# Reading a Minibinder Interface, Edit by Edit

The target is a bacterial DUF4157 domain-containing protein.

Target sequence: MTILEQFDFLLPLASSWAEEQESMILRDGIALTEPRMVDAHTLGVGQPEEVRLLKVDAIPLSKDPFLQKAAQDTRLLSPLTTGLTLRYGIFIRSDCWGGRGLIAHELVHTTQYEKLGGITPFLKQYLYECITIGYPEAPMEQEAIKESSKLIEKPCGS

Starting binder sequence: QDIEEVIEDLVEIFRRVLSEENAENLEKFIRSEEFKERYRRNPRLGLAIILILLFVYIQSEKQ

Predicted starting complex, target first:
């Protein structure tokens, strides 16, 4: 069994982690502002009222002590990560807070979660594309780049 | 499954997907005795942790 095939069987565990992060963000985050709600509608988010943004200095891992230690030891959640989307929960790094382009990029990922039907199918396709095709060439990543760029070039307004 | 073979497979993935710095950081982590010992006790959990770390590292690359 290849490592990629083993990852497929492990997706439920990664999905549980992602669901835990989403739950924390939905509990502690804030709703989109009215201009960002307009952006979300333009990008095709089906349930934009469910989106929450949580400002963080570094993206936290779950309550699993080993995962927390691994992040510290590898500097995994260093300040390099600006945003991370977990269905309706979006982490935004504090020094990038309010960046319209970053928020739009992450909202495209929310549409992908919605279209694929949840966290597990999103992780399956996103990781498969990144591992087999590459980053940023992965089609799901190219969609986020393209759709957010088109949005930013339009007058904010309405 | 032989942990050394798993590690080499993972390193190839890291190098394909991540920047040199991030791939090197993850490689050092999975080659550590701490990770290897945890993998031996629960290979399934060990791989799940790597899958989560890979997903988060990919997110750090796109910014």
């Amino acid at each position: 069994m290849t490592i990629l095939e083993q990852f497929d069987f492990l997706l439920p565990l990664a999905s549980s982690w992602a669901e835990e992060q989403e739950s924390m963000i939905l509990r502690d985050g804030i709703a989109l502002t009215e201009p960002r709600m307009v952006d979300a509608h333009t990008l095709g988010v089906g349930q934009p009222e469910e989106v929450r943004l949580l400002k963080v200095d570094a993206i936290p891992l779950s309550k699993d002590p080993f995962l927390q230690k691994a992040a510290q030891d590898t500097r995994l959640l260093s300040p390099l990560t600006t945003g991370l989307t977990l269905r309706y929960g979006i982490f935004i790094r504090s020094d990038c807070w309010g960046g319209r382009g970053l928020i739009a990029h992450e909202l495209v990922h929310t549409t992908q979660y919605e279209k694929l039907g949840g966290i597990t199918p999103f992780l399956k396709q996103y990781l498969y594309e990144c591992i087999t095709i590459g980053y940023p060439e992965a089609p799901m990543e190219q969609e986020a780049i393209k759709e957010s760029s088109k949005l930013i070039e339009k007058p904010c307004g309405s | 499954q032989d942990i050394e073979e798993v590690i080499e497979d993972l390193v190839e993935i890291f190098r394909r997907v991540l920047s040199e710095e991030n791939a090197e950081n993850l490689e050092k982590f999975i080659r550590s005795e701490e990770f290897k010992e945890r993998y031996r006790r629960n290979p399934r959990l060990g791989l799940a942790i790597i899958l989560i770390l890979l997903f988060v590292y990919i997110q750090s690359e796109k910014q």

The structures shown here, like the gains, losses and neutral results reported, are computed estimates, not measurements.

## 1. L47Q + F55L

The first parent, meaning the best design so far, is the starting binder. What happens when its helix 4 takes L47Q + F55L? Predicted affinity is far lower, and the parent stays. In the parent, binder L47 packs on target Q6 and L10, while F55 lies against target W17, L84, L123, Y126 and L127. With both edits, the modelled complex no longer settles into a reliable arrangement, so there are no new contacts to read. A likely reason is weaker greasy packing, since glutamine is polar and leucine lacks the aromatic ring. The trial can't divide the blame.

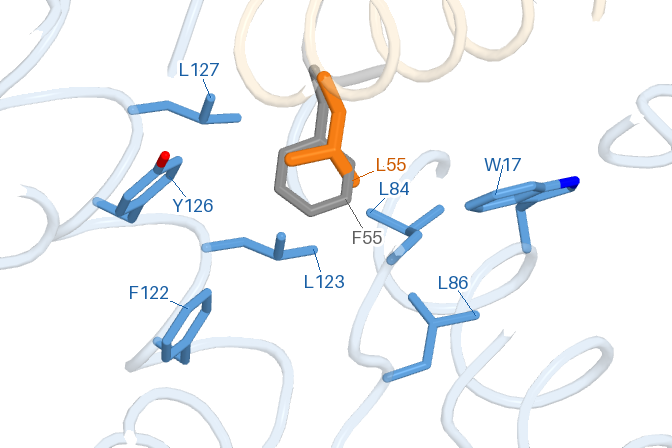
F55L on the binder, with the old side chain gray, the new one orange and target residues W17, L84, L86, F122, L123, Y126 and L127 blue. Dashes in these pictures mark polar contacts in a single prediction; the discussion ignores those that don't recur across predictions.

## 2. F29D + F55A

How does the same parent respond to F29D in helix 2 together with F55A in helix 4? The pair is predicted to be severely damaging, and the parent is kept. Binder F29 packs on target F66, A70 and T74, and F55 on its large greasy and aromatic group. Once again the model finds no dependable placement for the edited binder. Both edits remove a big aromatic side chain, one for a charge and one for a small methyl group, which probably costs packing at two places at once.

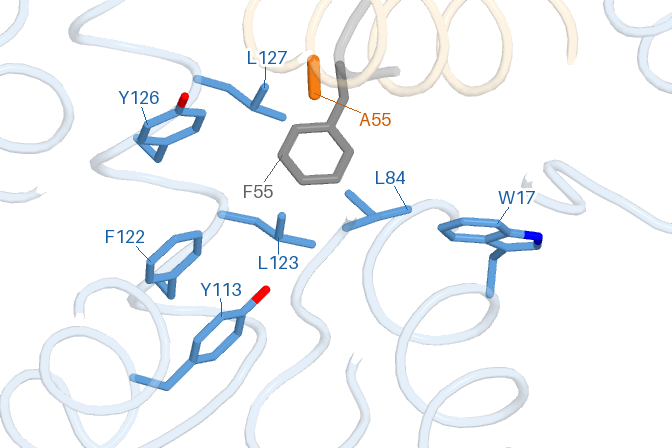
F55A on the binder, shown with target residues W17, L84, Y113, F122, L123, Y126 and L127.

## 3. A48S + E61Y

Can helix 4 accept A48S + E61Y, a small polar group at one position and a large aromatic one at the other? The pair is predicted to be tolerated: it lands about level with the parent, which is retained. S48 still packs on target L13, as A48 does, and Y61 still packs on target Y135, as E61 does. Binder Y57 also picks up a side-chain H-bond to the backbone of target L76. The unchanged packing at both sites fits a neutral result.

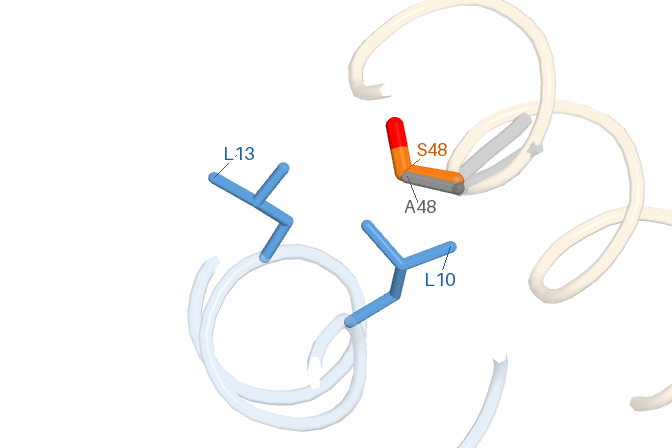
A48S on the binder, shown with target residues L10 and L13.

## 4. E34S + L51E

What if E34S in helix 3 removes a charge while L51E in helix 4 adds one? Predicted affinity is about the same, and the parent does not change. Binder E34 forms a salt bridge with target K69 but also sits close to D73, which has the same charge; S34 has only faint contact with F66 and K69. E51 keeps target F7, A14 and L127 but loses L10 and L11. Losing an attraction and a repulsion together at position 34 may partly cancel out, though the pair hides each edit's own effect.

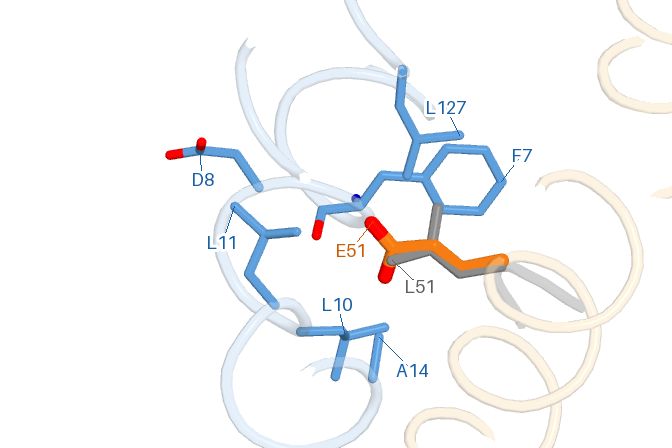
L51E on the binder, shown with target residues F7, D8, L10, L11, A14 and L127.

## 5. F35M + F55E

Do F35M in helix 3 and F55E in helix 4 suit the parent? They are expected to hurt badly, and the parent stands. F35 has only slight contact with target F66, whereas F55 packs on W17, L84, L123, Y126 and L127. The edited complex has no reliable predicted placement. A charged glutamate is a plausible misfit among those greasy and aromatic target residues, but F35M may contribute too.

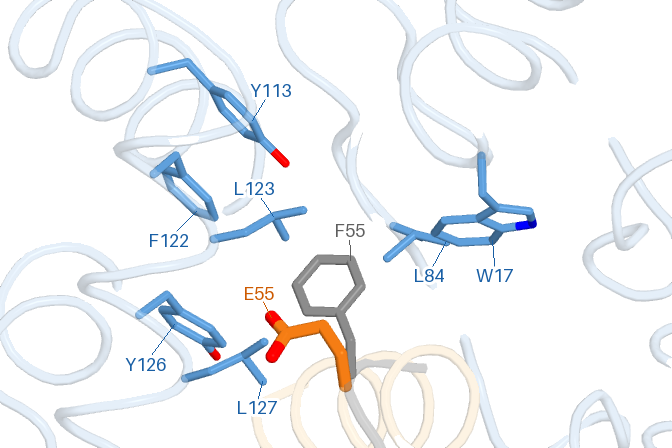
F55E on the binder, laid onto the earlier design's pose, with target residues W17, L84, Y113, F122, L123, Y126 and L127.

## 6. R38E + S60G

What do R38E in helix 3 and S60G near the end of helix 4 do together? The pair comes out ahead in the prediction, so both edits are carried into a new parent. E38 packs on target F66 just as R38 did. S60 packed on target T81, while G60 reaches T81 through a backbone H-bond. Elsewhere, binder R44 gains F9 and loses L10, L51 gains I3, L10 loses F7 and L47 loses Q6. This exchange of contacts does not show which edit helps, or why.

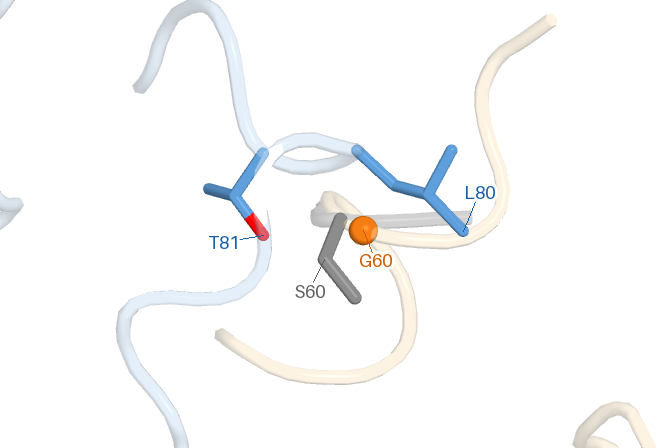
S60G on the binder, shown with target residues L80 and T81.

## 7. F35L + E61D

Can the new parent take F35L in helix 3 and E61D in helix 4, two fairly conservative edits? It scores far below the parent, which remains in place. L35 still packs on target F66, but D61 now only grazes Y135, where E61 packed. Aspartate's shorter side chain may explain that lost packing. The size of the predicted drop is harder to account for, because the other contact changes are small and mixed.

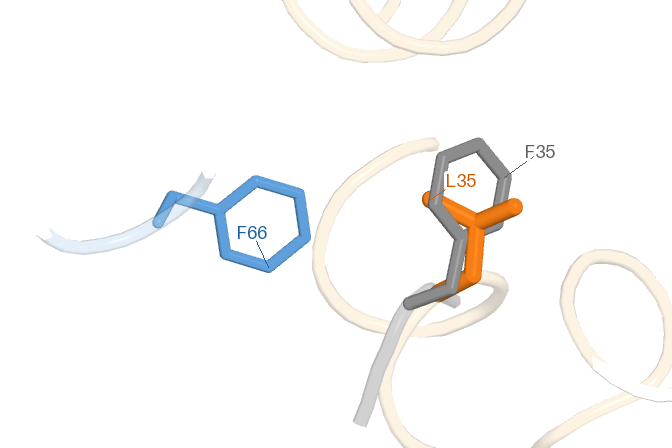
F35L on the binder, shown with target residue F66.

## 8. R16Q + F55L

F55L returns, now with R16Q in helix 1: does the different partner change the picture? Predicted affinity is again far lower, and the parent is unchanged. Q16 keeps the side-chain H-bond to the backbone of target I131 that R16 makes. L55 keeps L84, L123, Y126 and L127 but loses W17. Loss of the aromatic ring is a reasonable suspect, since F55L does badly with two different partners, though it is never tried alone.

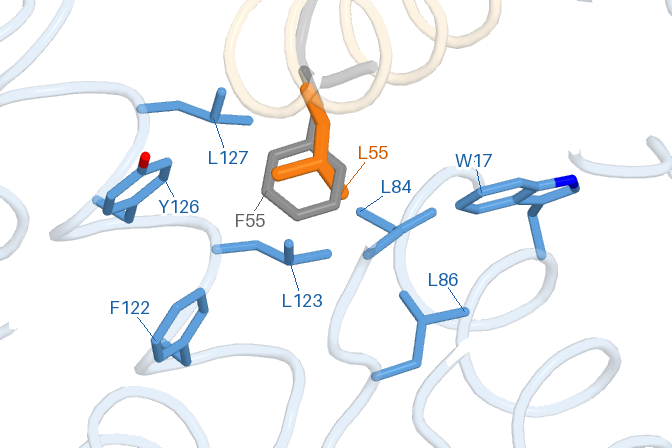
F55L on the binder, shown with target residues W17, L84, L86, F122, L123, Y126 and L127.

## 9. Q1F + F35I

What follows from Q1F in the loop at the binder's start and F35I in helix 3? The pair comes out behind in the prediction, and the parent is kept. F1 actually gains packing on target M1, which Q1 only brushes, and I35 holds on to F66. The listed contacts therefore don't explain the loss. One possibility is that position 35 favors an aromatic side chain, which isoleucine is not.

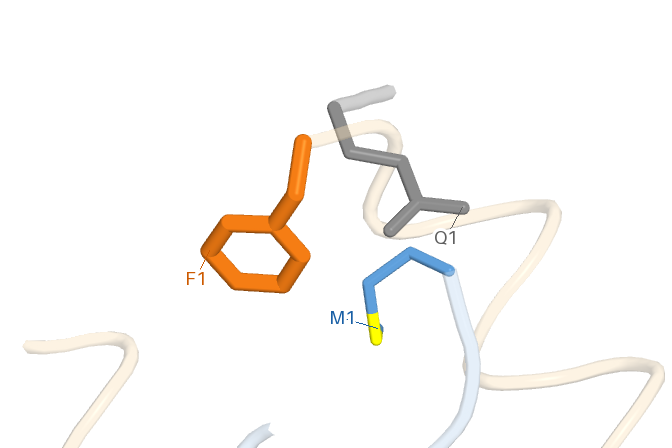
Q1F on the binder, shown with target residue M1.

## 10. R44F + G60R

Would helix 4 do better with R44F + G60R? It is predicted to do far worse, so the parent carries on. F44 packs on target F9, L10 and L13, but the side-chain H-bond from R44 to the backbone of F9 is gone. R60 loses the backbone H-bond that G60 makes to T81, gaining packing on L80 and a side-chain H-bond to the backbone of R75. Phenylalanine's side chain cannot form the H-bond that arginine made, which may be part of the cost.

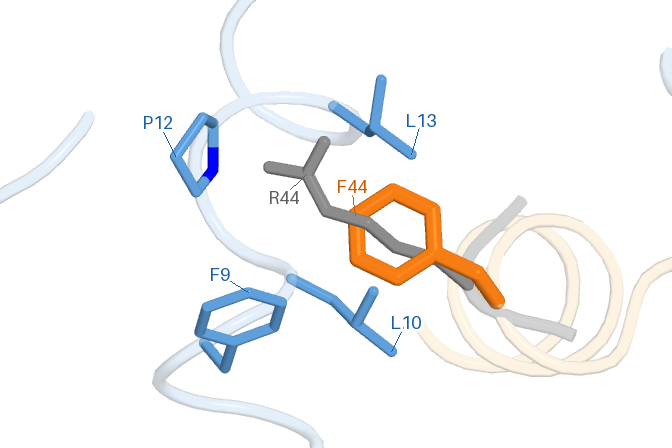
R44F on the binder, shown with target residues F9, L10, P12 and L13.

## 11. L26K + L51E

L51E was neutral beside E34S in the starting design. What does it do in this parent, alongside L26K in helix 2? This time the predicted affinity is far lower, and the parent holds. K26 packs on target T74, a gain over L26. E51 keeps F7 and L127, gains A14 and loses I3. Binder R44 also loses its H-bond to the backbone of F9. A charge among greasy target residues could hurt, but the earlier neutral result means L51E can't simply be blamed.

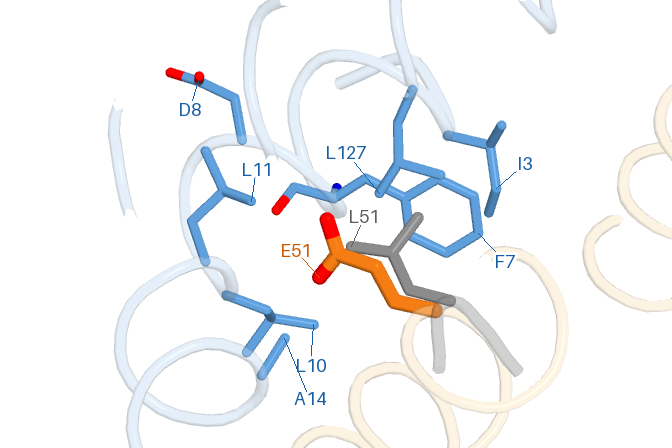
L51E on the binder, shown with target residues I3, F7, D8, L10, L11, A14 and L127.

## 12. E38K + Y57F

How does the parent fare with E38K in helix 3 and Y57F in helix 4? Predicted affinity is lower, and neither edit is kept. K38 still packs on target F66. F57 still packs on T74 and L76 but loses the H-bonds Y57 makes to T74 and its backbone. That follows from chemistry: phenylalanine has no hydroxyl group. Binder R44 loses its H-bond to the backbone of F9 as well, so the drop may have more than one source.

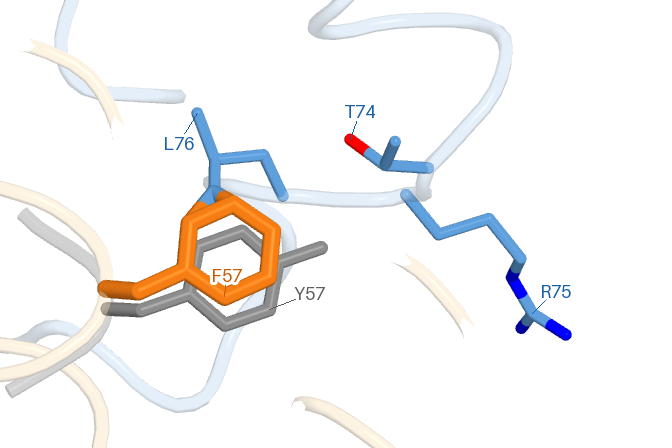
Y57F on the binder, shown with target residues T74, R75 and L76.

## 13. F35M + Y57I

What if position 57 loses its ring altogether, through Y57I, while helix 3 takes F35M? The pair is predicted to be highly damaging, and the parent stays. I57 keeps no lasting contact with the target, giving up both the H-bonds at T74 and the packing on T74 and L76. M35 has only a light touch on F66. Isoleucine offers neither a hydroxyl nor an aromatic ring, which probably matters here, although F35M could share the blame.

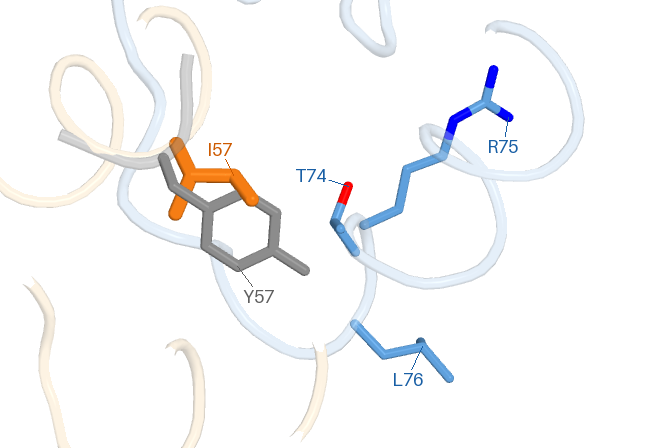
Y57I on the binder, shown with target residues T74, R75 and L76.

## 14. L51F + K62A

Is a larger greasy side chain welcome in helix 4, if L51F comes with K62A? The design scores far below the parent, which is retained. F51 packs on target F7 and L10 but gives up I3 and L127. A62 keeps the backbone H-bond to Y135 and packs there, yet loses the salt bridge with E106 and the side-chain H-bond to the backbone of G83. Alanine has no charge to offer E106, a likely part of the loss.

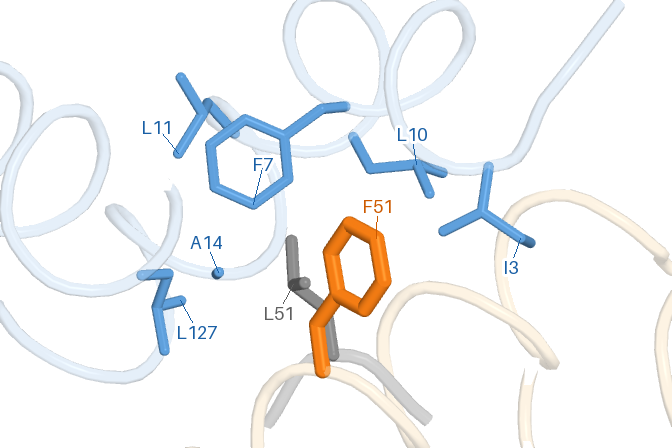
L51F on the binder, shown with target residues I3, F7, L10, L11, A14 and L127.

## 15. L51F + K62Q

Suppose L51F stays but position 62 receives a longer polar side chain, K62Q. Does that rescue it? No: predicted affinity is still far lower, and the parent is unchanged. F51 now touches I3, F7, L10, L11, A14 and L127, more of the target than L51 does. Q62 forms H-bonds with H105 and H109, packs on H105 and E141, and keeps the backbone H-bond to Y135. What it lacks is the salt bridge with E106, because glutamine is neutral. That may outweigh the new contacts, though L51F is also a suspect.

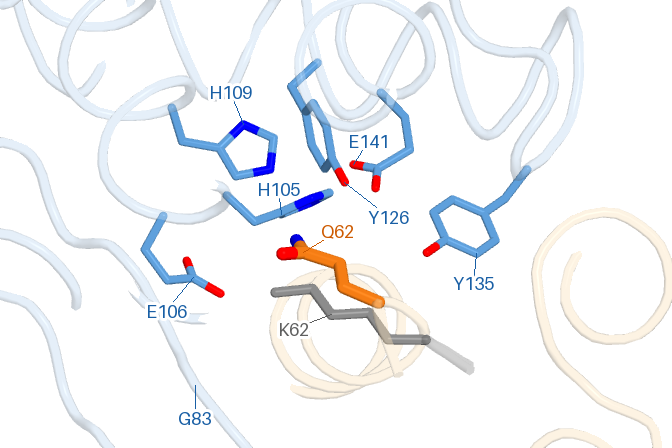
K62Q on the binder, shown with target residues G83, H105, E106, H109, Y126, Y135 and E141.

## 16. R44E + Y57F

What happens when R44E reverses a charge in helix 4 and Y57F removes a hydroxyl? The pair is expected to hurt, and the parent remains. E44 loses the H-bond to the backbone of target F9 and the packing on F9 and L13, finding only L10. F57 again keeps T74 and L76 without the H-bonds. A new salt bridge between binder E21 and target R75 does not make up the difference. Lost polar contacts at both edited positions offer a reasonable explanation.

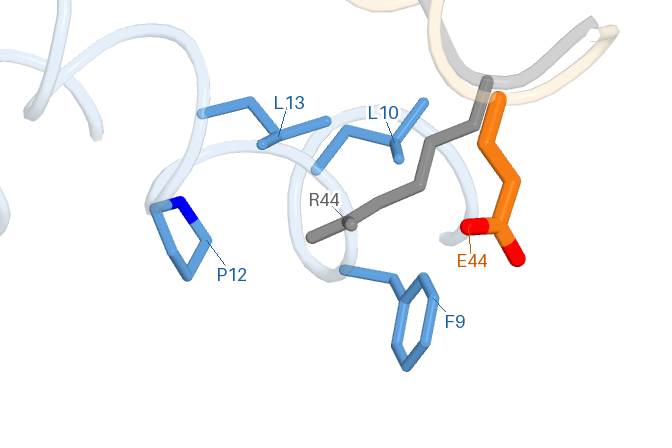
R44E on the binder, shown with target residues F9, L10, P12 and L13.

## 17. L10A + F35W

What do L10A in helix 1 and F35W in helix 3 bring, one side chain shrinking and the other growing? The pair is predicted to be advantageous, and both edits enter a new parent. The contacts alone would not suggest it: A10 has only a trace of L10's packing on target I3, and W35 touches F66 more lightly than F35 does. Binder V17 gains C130. Tryptophan does keep an aromatic ring at position 35, but the cause of the gain remains open.

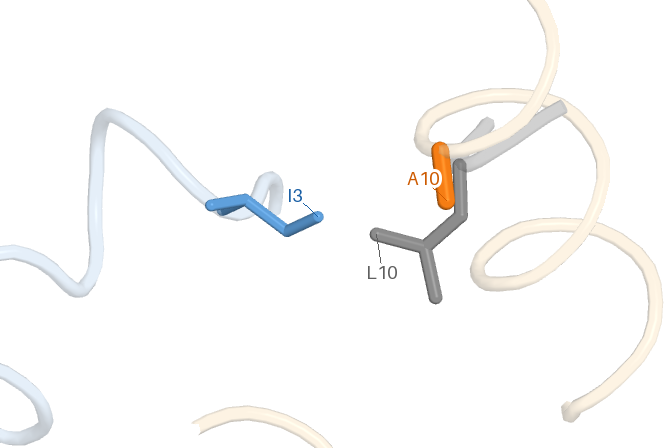
L10A on the binder, shown with target residue I3.

## 18. F55D + K62T

Can the new parent bear F55D + K62T in helix 4? Predicted affinity falls far below the parent's, and the parent stands. F55 packs on target W17, L84, F122, L123, Y126 and L127; D55 retains only L127. K62 packs on H105 and forms a salt bridge with E106, while T62 has no lasting contact. New H-bonds from binder Q59 and E61 don't offset this. A small charged group is a poor substitute for an aromatic ring in greasy surroundings, and threonine cannot replace lysine's charge.

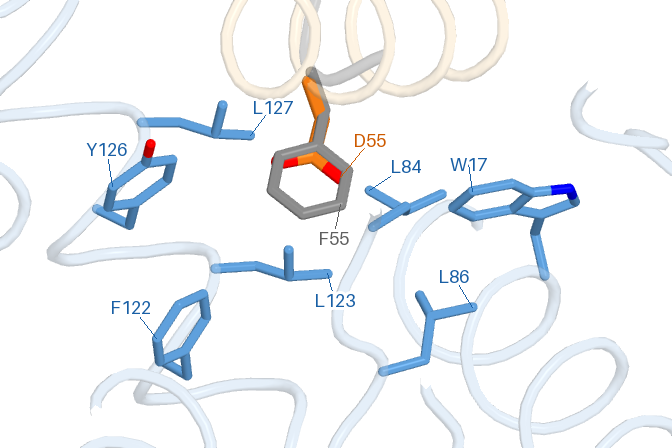
F55D on the binder, shown with target residues W17, L84, L86, F122, L123, Y126 and L127.

## 19. I13M + V56I

Does reshaping greasy side chains, with I13M in helix 1 and V56I in helix 4, change anything? The prediction is essentially level, and the parent is kept. M13 packs on target I3 and I131, as I13 does. I56 keeps W17, adds L61 and L77, and forms a backbone H-bond to T81. Both edits stay greasy, which fits their being tolerated, but the added contacts bring no predicted gain.

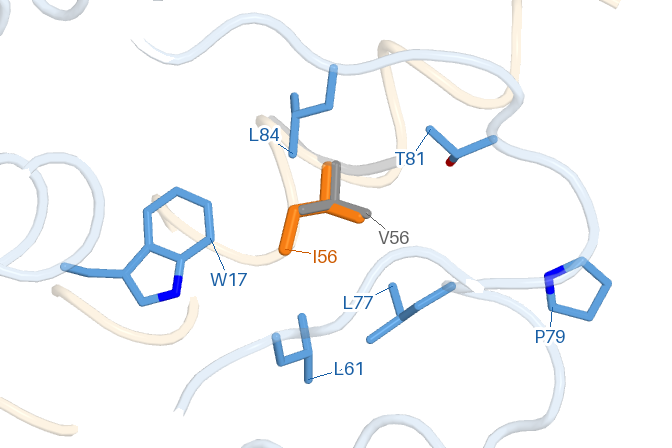
V56I on the binder, shown with target residues W17, L61, L77, P79, T81 and L84.

The best design overall is therefore the parent formed in trial 17, carrying L10A, F35W, R38E and S60G. Its predicted affinity is far higher than the starting binder's.

Final binder sequence: QDIEEVIEDAVEIFRRVLSEENAENLEKFIRSEEWKEEYRRNPRLGLAIILILLFVYIQGEKQ

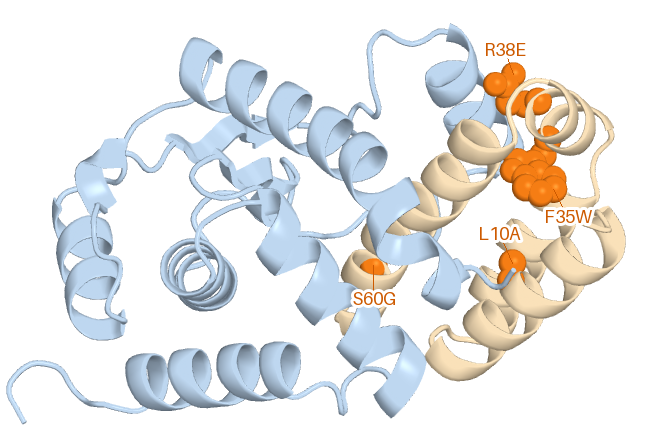
The whole final complex, with the target pale blue, the binder pale orange and the side chains that differ from the start as orange spheres.

## What this target wants from a binder

The predictions favor a helix 4 that carries most of the interface. Its clearest demand is phenylalanine at position 55, facing target W17, L84, F122, L123, Y126 and L127. Leucine, alanine, glutamate and aspartate all come with large predicted losses there, though always beside another edit.

At position 62, keep lysine for the salt bridge with target E106. Alanine, glutamine and threonine all accompany large losses, even when glutamine finds new H-bonds. At position 57, tyrosine combines packing with H-bonding near T74 and L76; phenylalanine and isoleucine both appear in weaker designs. Arginine at 44 is favored for its H-bond to the backbone of F9. These lessons also rest on paired edits.

Position 51 is best left as leucine: phenylalanine appears in two much weaker designs, while glutamate is neutral once and far worse once. At position 35, an aromatic side chain looks preferable. Tryptophan belongs to an improved pair, while methionine, leucine and isoleucine appear only in losing ones, for reasons the contacts don't reveal.

Some places are more forgiving. Serine at 48, tyrosine at 61, methionine at 13 and isoleucine at 56 all appear in neutral pairs. Glutamate at 38 and glycine at 60 arrive together in a gain, so their separate worth is unknown, as is that of alanine at 10.

Above all, avoid putting charge or small side chains where F55 sits, and don't judge an edit by how many contacts it adds.